An arginine projecting from a loop was the landmark of the site, with a group of helices and further loops spread beside it. It belonged to the target, the Rho GTPase-activating protein gacD of Dictyostelium discoideum, against which a series of antibody Fv variants was ranked. All structures and all effects on binding were computed rather than measured.

Target sequence: APFSSATLSFINIFKIITALKKTNAIETEGLFRVNGNAESVRSLWLMLNNVQEAIPVDGNSSAHDLAGLLKLYLRESKFPLVPLELFTSPAVPATIDEARVFVEEKLPTENVRVLSYLIEYLEQVSLKSSINKMNPIGLGVCFAPNILRSVNTNPSNPQFQVHMTNIQSHCNFITLLIENRLKIF

Starting antibody: VH: EVQLVESGGGVVQPGRSLRLSCSASGFTFSDYAMSWVRQAPGKGLEWVAYISGSGDSTYYPDSVKGRFTISRDNSKNTLFLQMDSLRPEDTGVYFCARDTPYYEGKSSFDYWGQGTPVTVSS VL: DIQMTQSPSSLSASVGDRVTITCRASQDISDYLTWYQQTPGKAPKLLIYNASRLQSGVPSRFSGSGSGTDYTFTISSLQPEDIATYYCQQYASYPWTFGQGTKLQIT

In silico complex, binder last:
């Protein structure tokens, strides 16, 4: 089911990342690349939607399940964190300057706040890549399809199909944000 | 126990159509992306179609794009492959494969059906 | 498209031998790589995902390693039931592509 707001809730992103930090997930090999257990991720999702408190983390919580929850949360938002429709002119930002202009002028302020916080955590993950094996390219591959989505999800729309053939440019954009966070945000 | 059972293969003439089905059980079908992978006789594996959990996203390689259509009916736990304008090079065994959970954004096939043979010959 | 090149195309080995198969991608695939086993007349079976992670229920004699563009699959002590064709597959970039396969035979 969709979330109740037009954009992702900063508080829910904060809860999930806090849980990842409490479990020291950043030192987990393949974090975000390795799948969580789909049933466990669904259970965490239901708890997130029905609980006002922090996500419980105990000795049974898997870093991969929490990582899956973050991706699921981004995927299930009613409106995407980065709507593909905003890439009309310029196209997908390919340089630091293009990305900075996009963040400053095209993306709504609330989305920028959430995206900046998320990218900051992903940058921290990539800085531990000697341990977790997750560099910015690898993180871009697993996050791009959940962050960059069309507001219009009609499968018969020809523009929808064209957007899916540009998956590599979407991965490159997320990689660019992770590698150059301080210059862009 | 995850099970995938393909059906609908057969012998057809070039230019004709065939519709494959795959019945899924043992998991929440709509949570997973699904793919079709084929194997020509004595040859390697070739991915030929992908569909997201909801069916809102599909991908195809150039070899079948415009001729094959993947679809799913989540209420019946069934995956389909409509194959139009069939060519002799489409001959092979077609496998139904469970892909990753839809939010994982990648294609790794952890469970496969037994395959259904398709022969396209005049 | 990312080309996946396996080496060797075929090999023969004795029970108990250490067997190594390599897979090279035409560009960096960031460990988005899977190894499959296909025994004659059967469907492929996932053995290793994310380059090095063993699928549940797969014997520990199977392992994977590598990074970037170069990946290695190893059977530490070959068993008779390991007669199969082995495939690598990348899932970093559309379209998802397989290596051409490595046929493993006993003796």

Numbering is sequential along each chain. Antibody residues are labelled VH or VL, and all others belong to gacD. In the starting model, the landmark Arg33 was met by VL Asp31, VL Tyr32 and VL Asn50, while CDR-H3 lay across the neighbouring helices. Each step was compared with the current lead, initially this starting design.

VH Tyr103Asn, in CDR-H3, seemed in the prediction to hurt binding severely. The tyrosine ring had rested on a helical surface formed by Val41, Gly68, Lys71, Leu72 and Arg75, while its backbone hydrogen-bonded to Asn146. The variant could not be placed reliably on the target, but a short, polar amide was presumably unable to cover that surface. Tyrosine stayed.

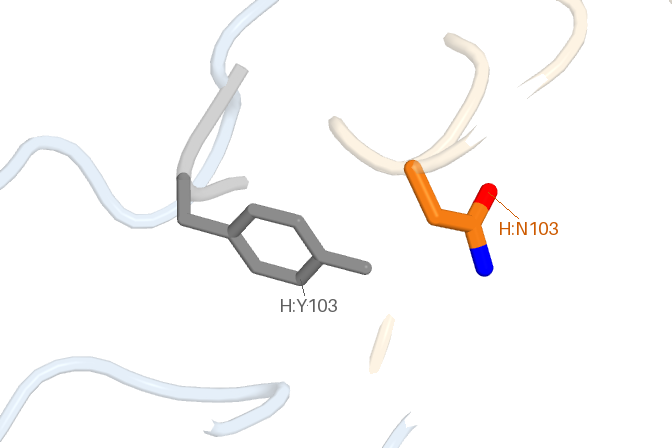
VH Tyr103Asn is shown with the old side chain in gray and the new one in orange, blue being reserved for target residues in close-ups that include them. In every panel, a dashed line is a polar contact in that particular model; the text counts only contacts that most of the models share.

For VH Tyr103Trp, the predicted verdict was enhanced binding. The indole preserved the contacts with Val41, Gly68, Lys71 and Leu72, and the backbone bond to Asn146 survived. It gave up Arg75 and reached Phe3 and Ala38. Glycine and alanine leave room on a helix face, and the larger ring probably filled that room more completely. This variant became the current lead.

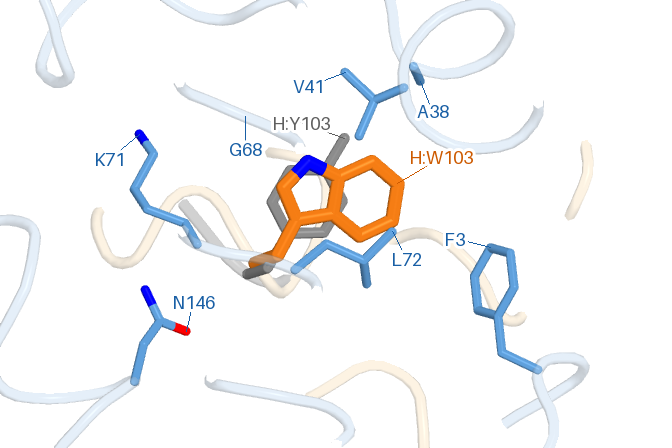
VH Tyr103Trp is shown among target residues Phe3, Ala38, Val41, Gly68, Lys71, Leu72 and Asn146.

The computed affinity of VH Asp56Arg, in CDR-H2, came out about even with the current lead. Reversing the charge exchanged a salt bridge to Arg75 for one to Glu76, kept the contact with Thr153, and brought a positive charge near Arg149. Nearby contacts also shifted, with VH Tyr102 no longer leaning on Leu72 and Glu76. A patch offering both charges could apparently accommodate either partner. The mutation was not kept.

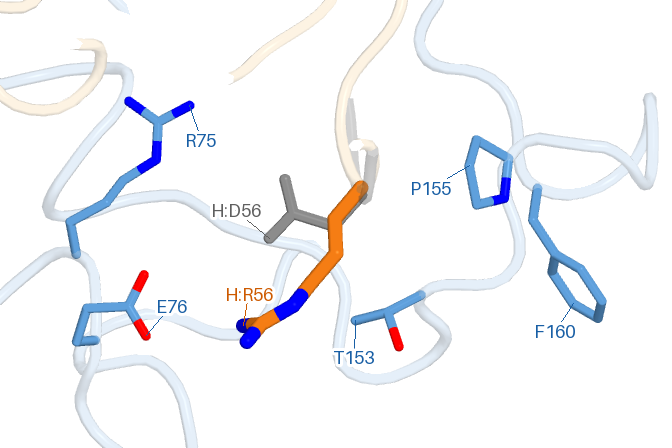
VH Asp56Arg appears with target residues Arg75, Glu76, Thr153, Pro155 and Phe160.

VH Ser108His, in CDR-H3, was modelled as probably neutral for binding. Serine had made no lasting contact with the target, and histidine only grazed Asn35. Gains elsewhere, including a hydrogen bond from VH Tyr102 to Arg42, brought no evident advantage, and the current lead stood.

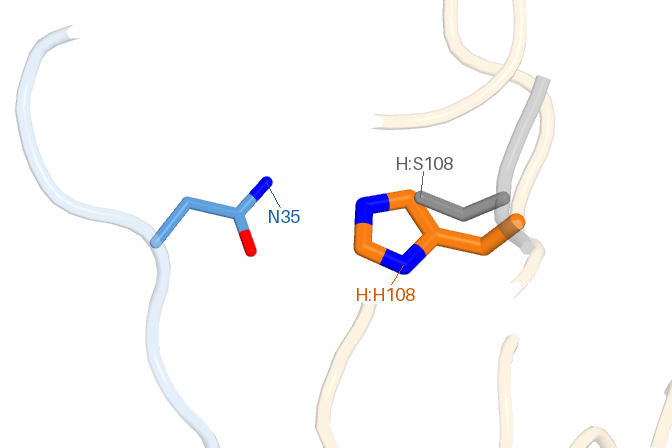
VH Ser108His is drawn beside target residue Asn35.

With VH Tyr59Ser in CDR-H2, binding was expected to go down. The tyrosine had covered His163, Met164 and Ile167, whereas serine scarcely reached Ile167. VH Ser57 picked up Met164, but VL Tyr94 lost its own contact with Ile167. This largely nonpolar patch seemed to need more surface than a small hydroxyl side chain could supply, and tyrosine was retained.

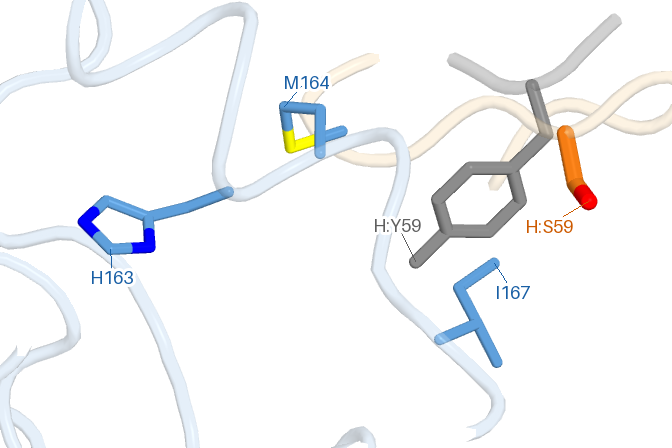
VH Tyr59Ser is shown with target residues His163, Met164 and Ile167.

VH Ser108Tyr appeared to help binding in the calculation. Where serine had lacked a steady partner, tyrosine formed a hydrogen bond to Asn35. Reach and geometry were the likely reasons, since the shorter histidine had merely brushed the same residue. The gain came even though VH Lys106 now lay near the similarly charged Lys71. The mutation joined VH Trp103 in the current lead.

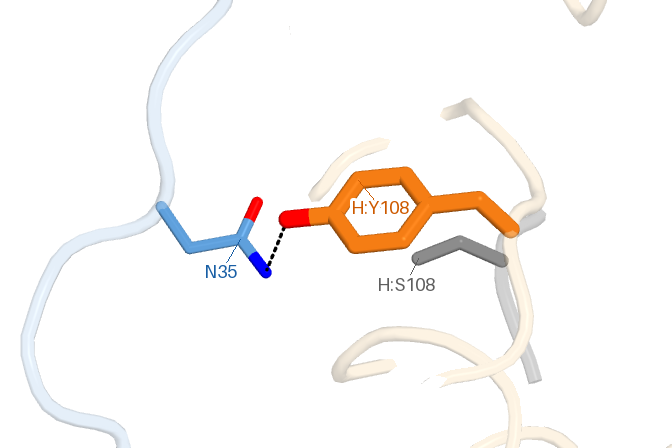
VH Ser108Tyr is drawn beside target residue Asn35.

The CDR-H3 pair VH Glu104Gly and VH Lys106Tyr was predicted to reduce binding. Glycine surrendered the glutamate's salt bridge to Lys71 and its contact with Asn35, leaving a backbone hydrogen bond to Lys71. The new tyrosine lost the lysine's bond to Asn35, but bonded to the backbone of Arg33 and Val34 and lay against Arg33, Val141 and Cys142. The links from VH Tyr108 to Asn35 and from VL Asp31 to Arg33 also disappeared. Lost charge pairing and a more flexible loop may have outweighed the added surface, although neither mutation could be blamed alone. Both were set aside.

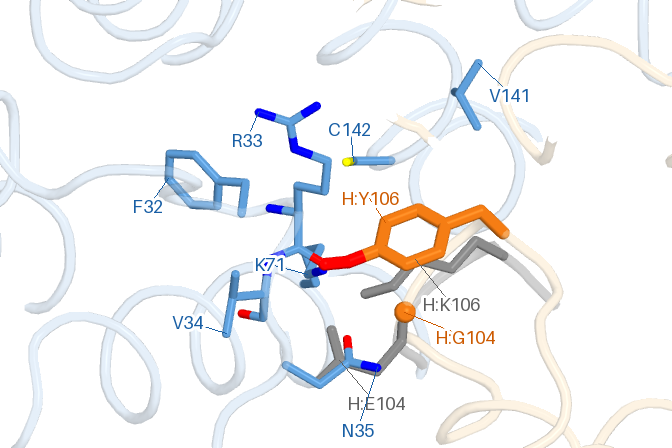
VH Glu104Gly and VH Lys106Tyr appear with target residues including Arg33, Val34, Asn35, Lys71 and Val141.

The modelled affinity of VH Asp31Tyr with VH Tyr102Trp fell behind that of the current lead. In CDR-H1, the aspartate's salt bridge to Arg42 gave way to ring contacts with Ala38, Glu39 and Arg42. In CDR-H3, tryptophan still lay against Arg75 and Glu76, but the backbone hydrogen bond to the former and the side-chain bond to the latter were gone. Taken together, the changes suggested that aromatic bulk was a poor substitute for polar pairing on these charged helices. Neither was carried forward.

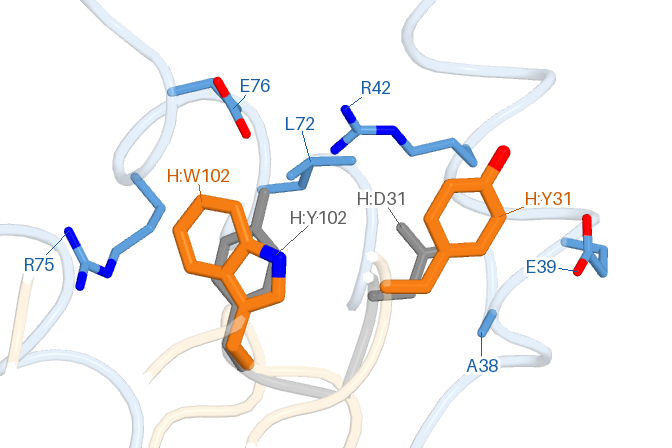
VH Asp31Tyr and VH Tyr102Trp are shown with target residues Ala38, Glu39, Arg42, Leu72, Arg75 and Glu76.

VH Trp103Tyr combined with VH Lys106Met was computed to be roughly neutral. The restored tyrosine traded Ala38 for Arg75. Methionine rested on Arg33, giving up the lysine's hydrogen bonds to the Arg33 backbone and Asn35 but removing a positive charge from beside Lys71. Because tyrosine had earlier ranked below tryptophan, methionine may have made up the difference by relieving repulsion. The current lead was unchanged.

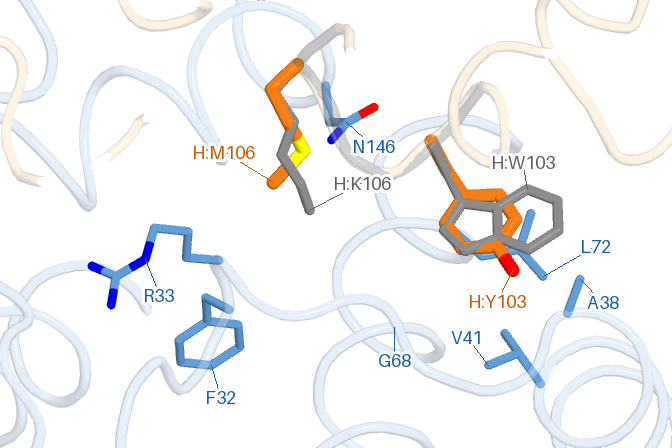
VH Trp103Tyr and VH Lys106Met appear with target residues including Arg33, Ala38, Val41, Leu72 and Asn146.

When VH Pro101Met was introduced into CDR-H3, predicted binding dropped sharply. Proline had only skimmed Asn35 and Ala38, and the variant gave no trustworthy arrangement of the complex, so contacts did not explain the loss. Proline restricts the backbone and may have held the loop in shape for the aromatic residues that followed it. It was retained.

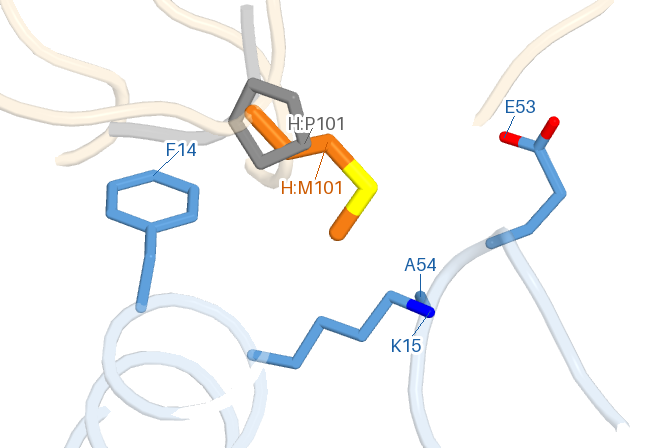
VH Pro101Met is shown with the earlier antibody overlaid on the new pose, near target residues Phe14, Lys15, Glu53 and Ala54.

Together, VH Lys106Leu, VL Asn50Asp and VL Ala92Trp seemed to strengthen modelled binding. Leucine settled against Arg33, shedding both the lysine's hydrogen bonds and its charge near Lys71. In CDR-L2, aspartate kept the asparagine's contact with Arg33 and added a salt bridge, while the bridge from VL Asp31 was lost. In CDR-L3, where alanine had hardly reached Val141, tryptophan spread over Ile137, Gly138 and Val141, a nonpolar helix face suited to a broad ring. Each change was chemically plausible, but their shares could not be separated. All three entered the current lead.

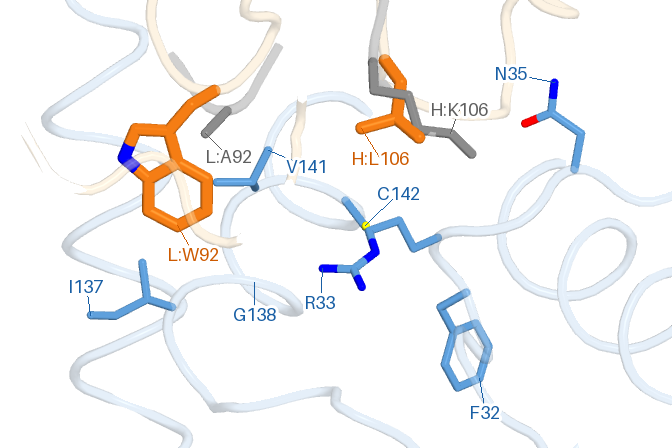
VH Lys106Leu and VL Ala92Trp are drawn with target residues including Arg33, Asn35, Ile137, Gly138 and Val141.

For VH Trp103Ser, VL Arg53Gln and VL Tyr94Met together, the prediction was greatly reduced binding. The tryptophan had occupied the surface around Val41 and Leu72, the CDR-L2 arginine had touched Val34 and bonded to the Glu29 backbone, and the CDR-L3 tyrosine had met Ile167. The new complex was too uncertain for contacts to be read. Loss of the indole was the leading suspect, given the result with asparagine there, although the other mutations may have contributed. None was kept.

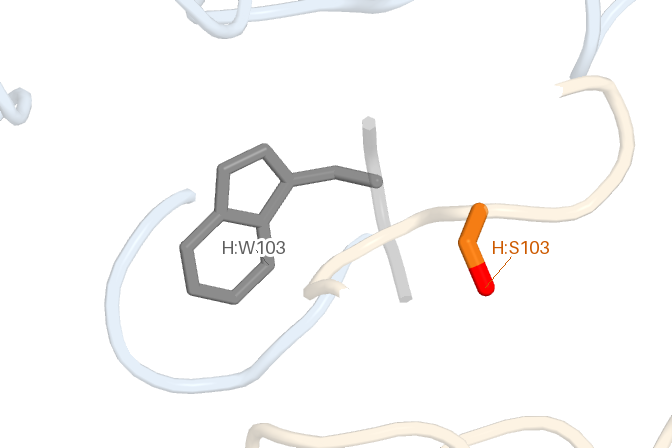
VH Trp103Ser is shown in close-up, with the earlier antibody overlaid on the new pose.

The predicted affinity of VH Leu106Gln came out about level with the current lead. Leucine's contact with Arg33 was replaced by glancing approaches to Arg33, Asn35 and Cys142, and VL Tyr32 lost its hold on Gly138 and Val141. That a polar amide served about equally suggested that this position did not specifically require a hydrophobic side chain. Leucine remained.

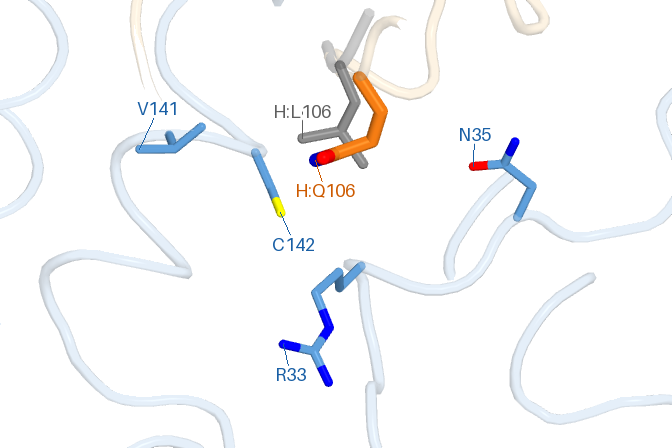
VH Leu106Gln appears with target residues Arg33, Asn35, Val141 and Cys142.

VL Tyr32Leu, in CDR-L1, was modelled as likely detrimental to binding. Tyrosine had spanned Arg33, Gly138, Val141 and Cys142 and hydrogen-bonded to the Gly138 backbone. Leucine kept only Arg33 and Val141. Although VH Leu106 took up Val141 and Cys142, the bonds from VH Ser57 to Arg75 and from VH Tyr102 to Arg42 were lost. Since the Gly138 bond had vanished without clear cost in the preceding step, the missing ring or these wider shifts were the likelier cause. Tyrosine was kept.

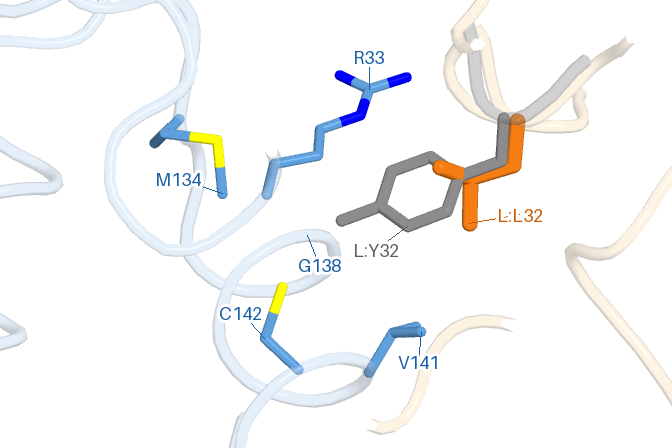
VL Tyr32Leu is shown with target residues Arg33, Met134, Gly138, Val141 and Cys142.

The best design of the series therefore carried VH Tyr103Trp, VH Lys106Leu, VH Ser108Tyr, VL Asn50Asp and VL Ala92Trp. Its predicted binding ranked far above that of the start, and its interface was modelled with confidence.

Final antibody: VH: EVQLVESGGGVVQPGRSLRLSCSASGFTFSDYAMSWVRQAPGKGLEWVAYISGSGDSTYYPDSVKGRFTISRDNSKNTLFLQMDSLRPEDTGVYFCARDTPYWEGLSYFDYWGQGTPVTVSS VL: DIQMTQSPSSLSASVGDRVTITCRASQDISDYLTWYQQTPGKAPKLLIYDASRLQSGVPSRFSGSGSGTDYTFTISSLQPEDIATYYCQQYWSYPWTFGQGTKLQIT

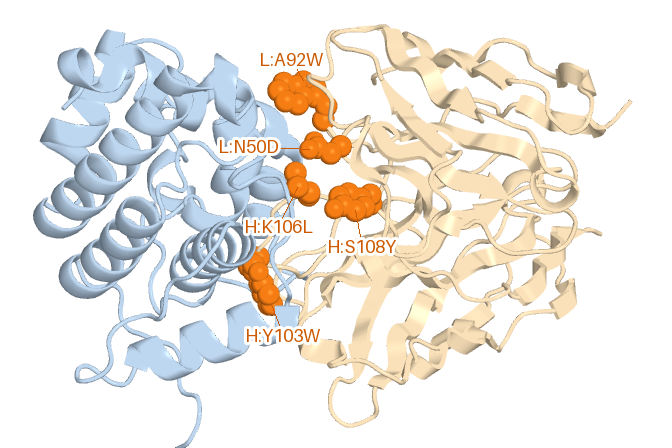
The whole final complex is shown with the target in pale blue, the antibody in pale orange, and side chains that differ from the start as orange spheres.

The predictions favored a binder that covered the helices of gacD with aromatic rings. The clearest case was VH 103, on the surface around Val41, Gly68 and Leu72, where tryptophan surpassed tyrosine. Tyrosine was preferred at VH 59 against Met164 and Ile167, at VL 32 between Arg33 and Val141, and at VH 108, where it reached Asn35. Tryptophan at VL 92, aspartate at VL 50 facing Arg33, and leucine at VH 106 were favored as a group, with glutamine, also uncharged, an acceptable alternative at VH 106.

Around these rings, the models favored keeping polar partners for the target's charges: VH Asp31 for Arg42, VH Glu104 for Lys71 and VH Tyr102 for Glu76, though this evidence came from paired mutations. VH 56 tolerated either charge. The changes to avoid were trading those polar pairs for bulk or flexibility and, above all, replacing the proline at VH 101 with a flexible side chain or putting a small polar residue at VH 103.